# Reading a minibinder interface on MlaB

The surface covered by this binder was mostly helical, with exposed leucines and valines bordered by polar and charged side chains. It belonged to the MlaB component of an ABC-type transporter from Aureimonas. All structures and binding outcomes described here came from computation, and none was measured in an experiment.

Target sequence: MTSPAAHLVLDGSYDLSGLVVLREDLMRAAGETVDGVLHLDMGGVGAADVGFVQLLLSLDVSLAASGRRLTATASEAVRALFERCGAPLPAVS

Starting binder, an 89-residue miniprotein: MSERELTEEEIERRVERLFERLVKRLMEKFGVSSEEEVIEVVRGEGWVEANEVINEVLDEADEEGVSSYFFQLMVKKGIIPTNPFKELQ

Modelled complex:
């Protein structure tokens, strides 16, 4: 069941209710990533906010603590948001 | 004034003012009366609801050229919630 990389495509808007669903989706995808890398395709994300940044940074830390990695492809909106926060975007592919 | 070269003092003043604004708005939103109470609510069940106010003040911080400094202060103060993915460790 486990592959070298797991992929999750994110292409919605992530505000209040979207953040709750996002957290659940990220938790599920991470749970399925037994070894290796979880890749987030965020190229289709049109709107995101500070909660989005917090979730991704937190996920990155937790995966790294268990020897796993988070990588991402990001839209301009997501890149700009991380830049505004002074936060590192998880490793870009 | 030349806005490209903010002094450390000006950055601190702007960030402090913005943080006070954030706390006041969050106190009103959650019906609490202190910074410590705000932090408790946001660290717990209130983090999603607090996100709306945080984003508004972060936009204001961006307009003042201090958004990254403001975000870092929020992390330091615990306004940005704790890691919801700790069980993955």
């Amino acid at each position: 069941m486990t592959s070298p990389a797991a992929h999750l495509v994110l292409d919605g808007s992530y505000d209040l209710s979207g953040l709750v669903v996002l957290r659940e989706d990220l938790m599920r995808a991470a749970g399925e990533t037994v070894d290796g890398v979880l890749h987030l395709d965020m190229g289709g994300v049109g709107a995101a906010d500070v909660g989005f940044v917090q979730l991704l940074l937190s996920l990155d830390v937790s995966l790294a603590a268990s020897g796993r990695r988070l990588t991402a492809t990001a839209s301009e909106a997501v890149r700009a948001l991380f830049e505004r926060c002074g936060a590192p975007l998880p490793a870009v592919s | 004034m030349s806005e490209r070269e903010l002094t450390e003092e000006e950055i601190e003043r702007r960030v402090e003012r913005l943080f006070e604004r954030l706390v006041k708005r969050l106190m009103e939103k959650f019906g609490v009366s202190s910074e410590e109470e705000v932090i408790e609510v946001v660290r717990g069940e209130g983090w999603v609801e607090a996100n709306e106010v945080i984003n508004e003040v972060l936009d204001e911080a961006d307009e003042e050229g201090v958004s990254s400094y403001f975000f870092q202060l929020m992390v330091k103060k615990g306004i940005i919630p704790t890691n919801p993915f700790k069980e993955l460790q």

The binder's third helix crossed the target near Leu16, Asp49 and Val50, and its fourth helix lay by target Val53, Arg84 and Cys85. Its C-terminal loop ran past target Gln54, Ser58 and Met27. Each candidate was made from the current lead, the best design up to that point, and compared with it.

## 1. Candidate L58M

L58M gave a large predicted gain and became the current lead. In the binder's third helix, Leu58 had rested against target Val50. Methionine kept that contact and also reached target Arg84, probably because its longer, flexible chain could lie along the arginine's hydrocarbon stem. The binder's loop shifted too, forming backbone hydrogen bonds to target Ser58 and Arg23 while binder Asn83 let go of that serine.

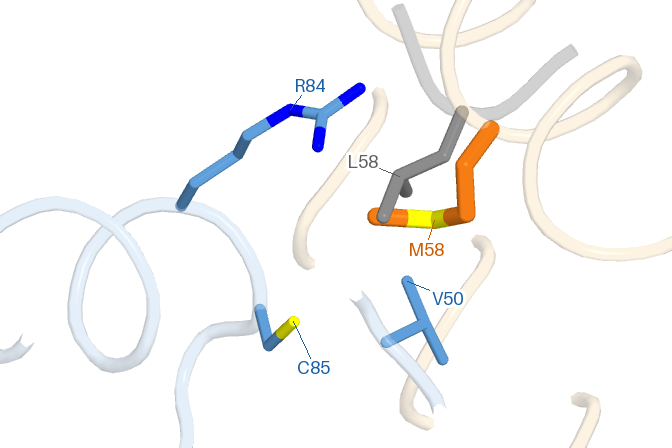
L58M beside target Val50, Arg84 and Cys85, with the old side chain gray, the new one orange and target residues blue. The close-ups each come from a single predicted structure, whose polar contacts are dashed; some don't hold up in repeat predictions, and the text doesn't count them.

## 2. Candidate N55Q

N55Q ranked worse and was dropped. Binder Asn55, in the third helix, had hydrogen-bonded to target Asp49 and the backbone of target Val50. Glutamine kept the backbone bond but lost the bond to Asp49 and the packing against Val50. The extra methylene apparently placed the same amide group less well.

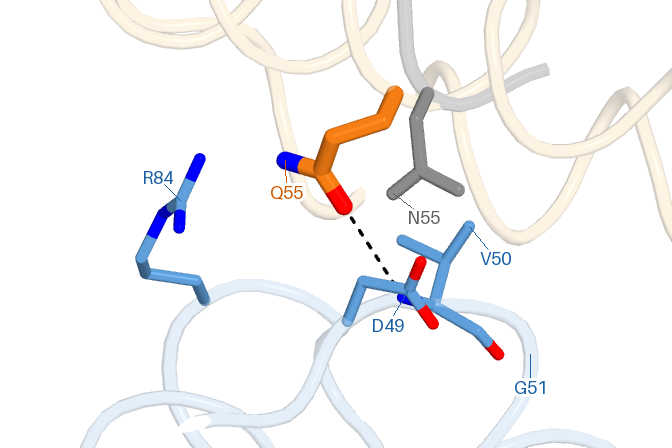
N55Q with target Asp49, Val50, Gly51 and Arg84.

## 3. Candidate D59L

D59L was expected to hurt binding, so the aspartate stayed. Binder Asp59, a turn further along that helix, had formed a salt bridge with target Arg84. Leucine could not pair with the charge and found no lasting partner. Binder Met58 also lost touch with Arg84, suggesting that the bridge had helped position the arginine.

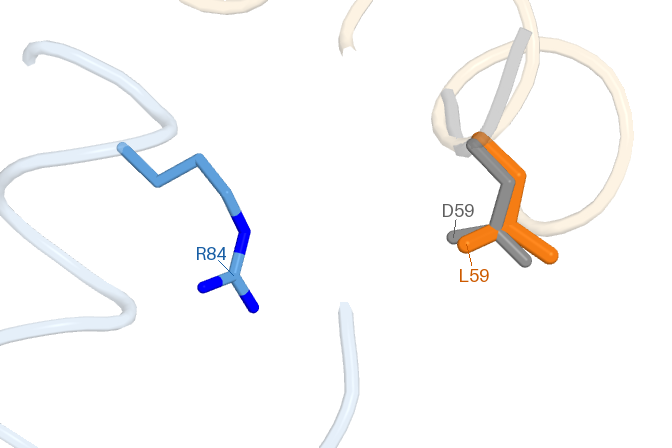
D59L and target Arg84.

## 4. Candidate S68G

S68G brought a predicted loss and was set aside. Binder Ser68, in the fourth helix, had shared a backbone-to-backbone hydrogen bond with target Arg84, whereas glycine only grazed that region. Glycine has the same backbone bonding groups, so its greater flexibility may have been what unsettled the bond.

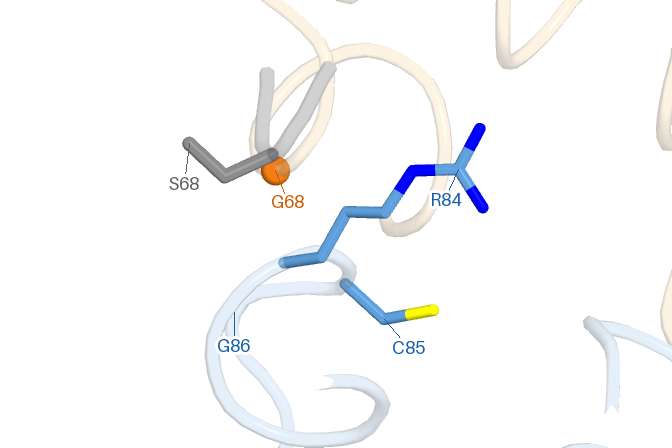
S68G near target Arg84, Cys85 and Gly86.

## 5. Candidate N55A

N55A was predicted to weaken binding and was not kept. Alanine lacked the amide of binder Asn55, made neither of its hydrogen bonds and scarcely reached target Asp49 or Val50. Binder Asn51 lost its bond to Asp49 as well. Together with glutamine, this suggested that the site needed both a polar group and the right length.

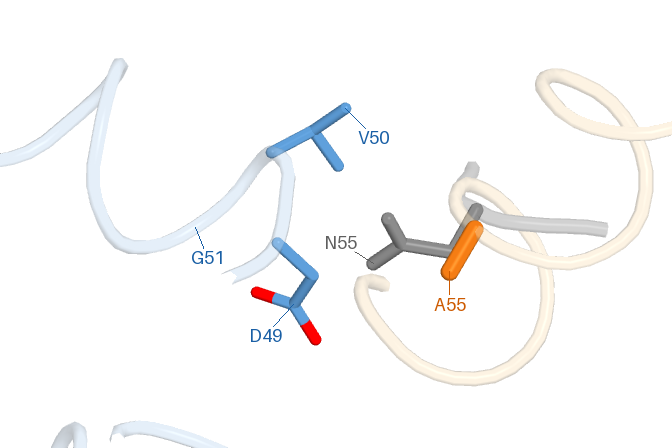
N55A with target Asp49, Val50 and Gly51.

## 6. Candidate I80Y/T82D/F85T

I80Y/T82D/F85T ranked about level with the current lead, which stayed in place. All three mutations lay in the binder's loop. Tyr80 met target Gln54 as isoleucine had, and Asp82, like threonine, hardly touched target Ser58. Binder Phe85 had covered a broad patch including target Leu26, Met27, Leu55 and Leu59, but threonine contacted only target Ser62. New contacts elsewhere with target Gln54 and Leu55 may have compensated, although the individual effects could not be separated.

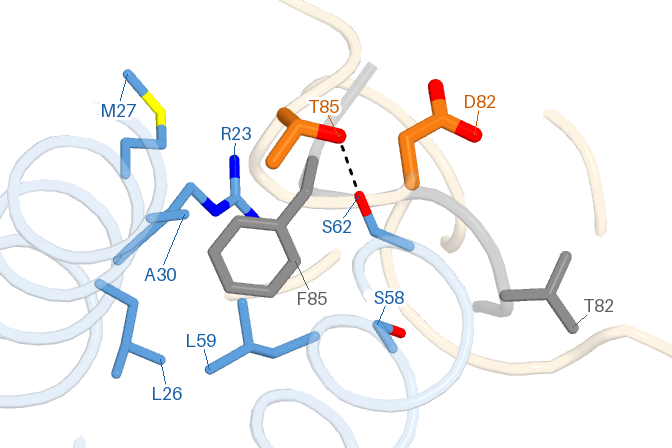
F85T and T82D with target Arg23, Leu26, Met27, Ser58, Leu59 and Ser62.

## 7. Candidate S67E

S67E ranked worse, and serine was retained. Binder Ser67, in the fourth helix, had hydrogen-bonded to the backbone of target Arg84. Glutamate traded this for a salt bridge with the same arginine, which then lost its contacts with binder Asp59 and Met58. The new charge pair seemed to compete with existing interactions.

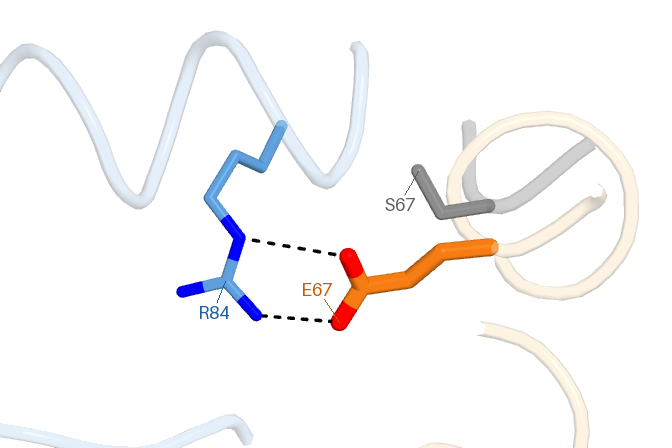
S67E and target Arg84.

## 8. Candidate F71L

F71L produced a large predicted loss and was discarded. From the fourth helix, binder Phe71 had sat against target Val50, Val53, Leu57 and Cys85. With leucine, the binder could not be placed reliably, so no new contacts could be read. A smaller, branched side chain plausibly failed to fill the space occupied by the ring.

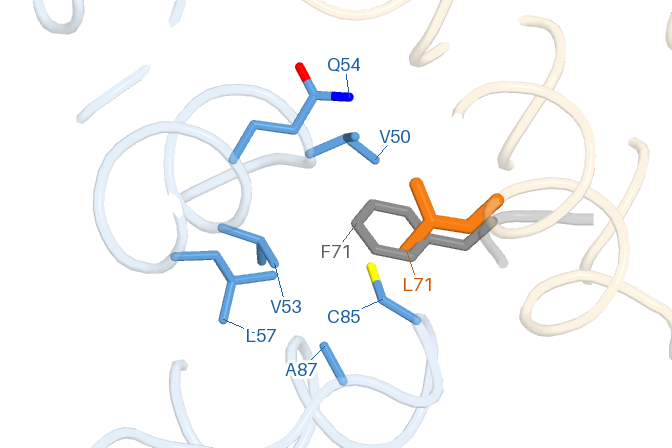
F71L among target Val50, Val53, Gln54, Leu57, Cys85 and Ala87.

## 9. Candidate S67L

S67L was expected to hurt, leaving the current lead unchanged. Leucine leaned on target Arg84 but had no hydroxyl to bond with its backbone. Farther away, binder Asn51 lost its bonds to target Asp49 and Gly51. Both replacements for binder Ser67 were larger and gave up its hydrogen bond, pointing to a preference for a small donor.

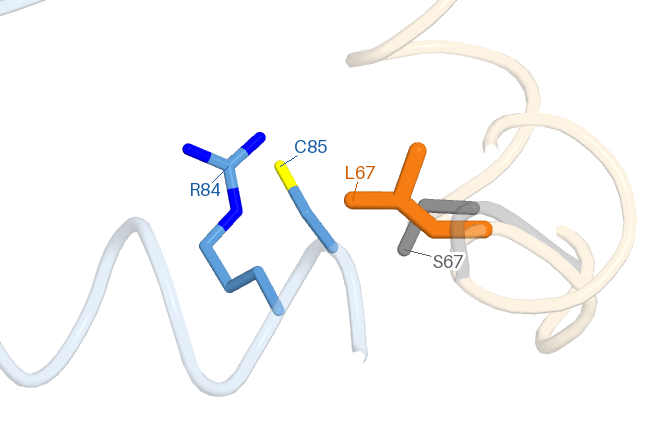
S67L beside target Arg84 and Cys85.

## 10. Candidate E52D/M58Y/F85H

E52D/M58Y/F85H ranked worse and was not carried forward. In the binder's third helix, Asp52 preserved glutamate's contact with target Leu16. Binder Tyr58 kept target Val50 and exchanged packing against Arg84 for contact with Cys85 and hydrogen bonds to the backbone of both. In the binder's loop, His85 held only target Arg23 from the phenylalanine's patch. Lost hydrophobic coverage was a possible cause, but threonine had lost it too in a candidate that held level, so no single mutation could be blamed.

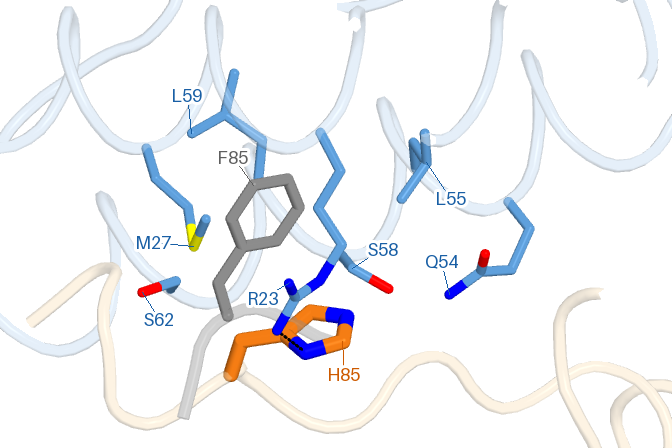
F85H with target Arg23, Met27, Leu55, Ser58, Leu59 and Ser62.

## 11. Candidate F71V/N83H/F85Y

F71V/N83H/F85Y was predicted to weaken binding sharply and was dropped. No trustworthy arrangement of the complex emerged. Valine removed the ring of binder Phe71, histidine replaced a loop asparagine that had only brushed target Ser58, and tyrosine added a hydroxyl to the ring near target Leu26 and Leu59. The result with F71L made valine a reasonable suspect, without clearing the other two.

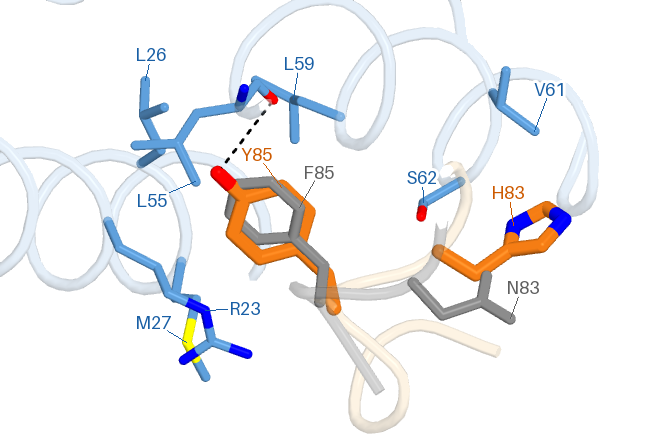
F85Y and N83H with target Arg23, Leu26, Met27, Leu55, Leu59, Val61 and Ser62.

## 12. Candidate T82N

T82N made no clear predicted difference, so threonine remained. This binder loop residue had been in marginal contact with target Ser58, and asparagine was just as marginal beside target Gln54. Exchanging small polar groups that were hardly engaged probably left little to gain or lose.

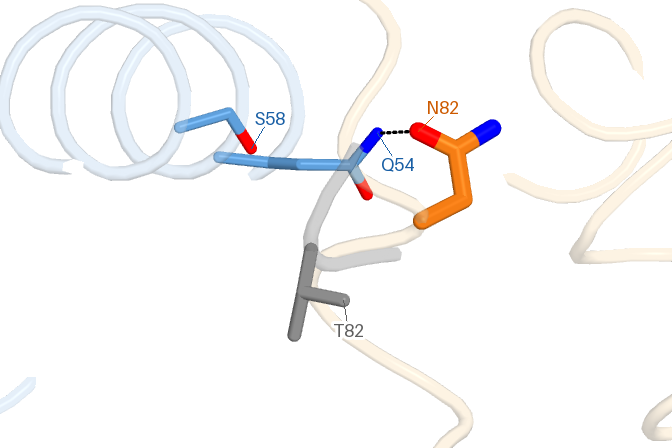
T82N near target Gln54 and Ser58.

## 13. Candidate F71P

F71P ranked far worse and was set aside. Proline retained only target Cys85 from the cluster around binder Phe71, and neighbouring binder Gln72 lost its hydrogen bond to the backbone of target Gly86. Proline can distort a helix, but like leucine and valine it also lacked the large aromatic surface, the likelier common explanation.

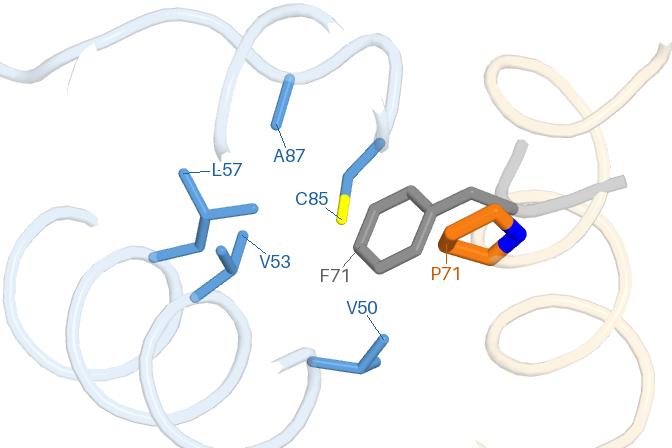
F71P among target Val50, Val53, Leu57, Cys85 and Ala87.

## 14. Candidate P81K

P81K was expected to help and became the current lead, with Met58 retained. In the binder's loop, lysine preserved proline's contact with target Gln54 and its backbone bond to target Ser58, and added a backbone bond to Gln54. Binder Thr82 now reached target Leu57, and binder Pro84 moved to target Val61 and Ser62. No salt bridge appeared, so the benefit may have come from freeing the loop to settle differently.

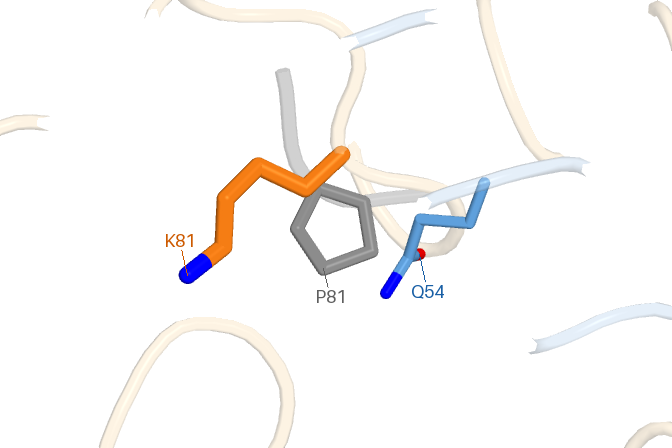
P81K and target Gln54.

## 15. Candidate N51L/K81P/T82L

N51L/K81P/T82L delivered a large predicted gain and took over as the current lead. In the third helix, binder Asn51 had touched target Leu16 and hydrogen-bonded to target Asp49 and Gly51. Leucine gave up those bonds and nestled against target Leu16, Val50 and Gly51.

In the binder's loop, the restored Pro81 kept the backbone bond to target Gln54 but not the one to Ser58. Binder Leu82 met target Gln54 as well as Leu57, and binder Glu87 gained a salt bridge with target Arg68, while binder Ile54 and Asn55 lost contact with target Val50. Burial of the two leucines was a plausible source of the gain, but none of these mutations was tested alone.

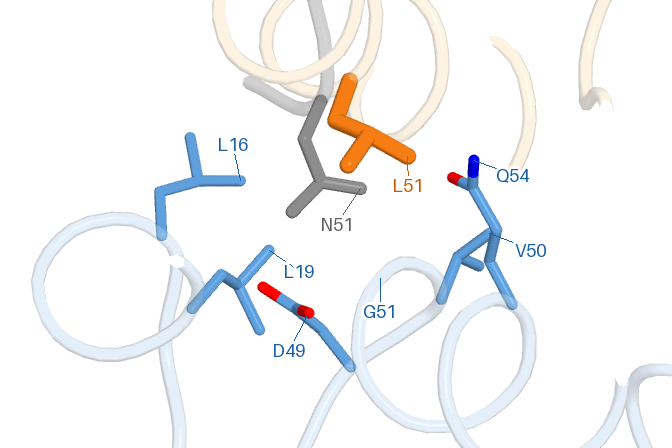
N51L with target Leu16, Leu19, Asp49, Val50, Gly51 and Gln54.

## 16. Candidate F71L

F71L, made on the new lead, again ranked far worse and was not kept. Binder Phe71 had still contacted target Val50, Val53, Leu57 and Cys85, and with leucine the binder's placement again became uncertain. The changes elsewhere had apparently not relieved its dependence on this ring.

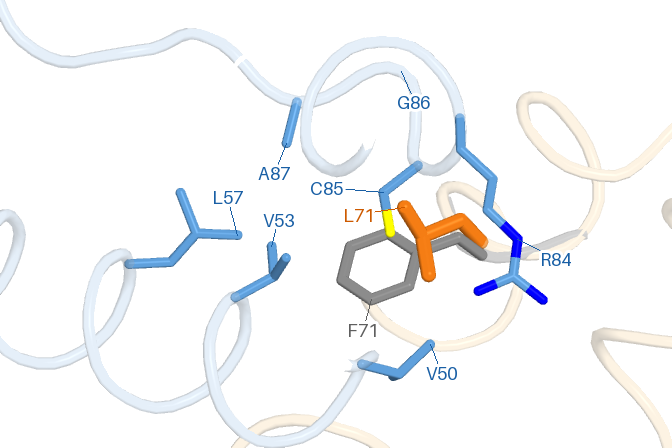
F71L, laid onto the earlier design's pose, with target Val50, Val53, Leu57, Arg84, Cys85, Gly86 and Ala87.

## What this target wanted from a binder

The best design was candidate 15, which carried N51L/L58M/T82L relative to the start. It ranked far better than the starting binder, with a confidently predicted interface.

Final sequence: MSERELTEEEIERRVERLFERLVKRLMEKFGVSSEEEVIEVVRGEGWVEALEVINEVMDEADEEGVSSYFFQLMVKKGIIPLNPFKELQ

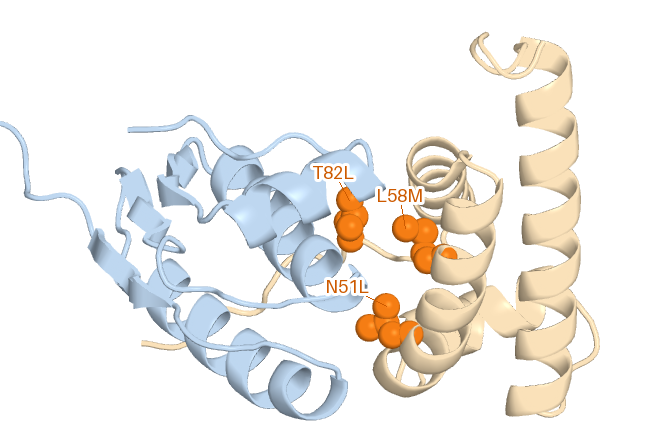
The final complex, with the target pale blue, the binder pale orange and side chains that differ from the start as orange spheres.

The predictions favored phenylalanine at binder position 71, against target Val50, Val53, Leu57 and Cys85, and a flexible methionine at 58, spanning target Val50 and Arg84. Leucines at binder positions 51 and 82 were favored as part of a combination. Binder Phe85 covered the patch around target Leu26, Met27 and Leu59, though it was not shown to be indispensable.

At the polar sites, the predictions favored a close fit. Binder Asn55 supplied a short amide for target Asp49. Target Arg84 was held by salt bridges from binder Asp59 and Asp62 (the latter never varied), and through its backbone by binder Ser67 and Ser68.

The changes to avoid, by these predictions, were smaller nonaromatic residues at binder position 71, lengthening or trimming Asn55, replacing the charge at 59 with leucine, enlarging Ser67 and putting glycine at 68. The binder's loop around positions 80 to 82 appeared the most open to variation.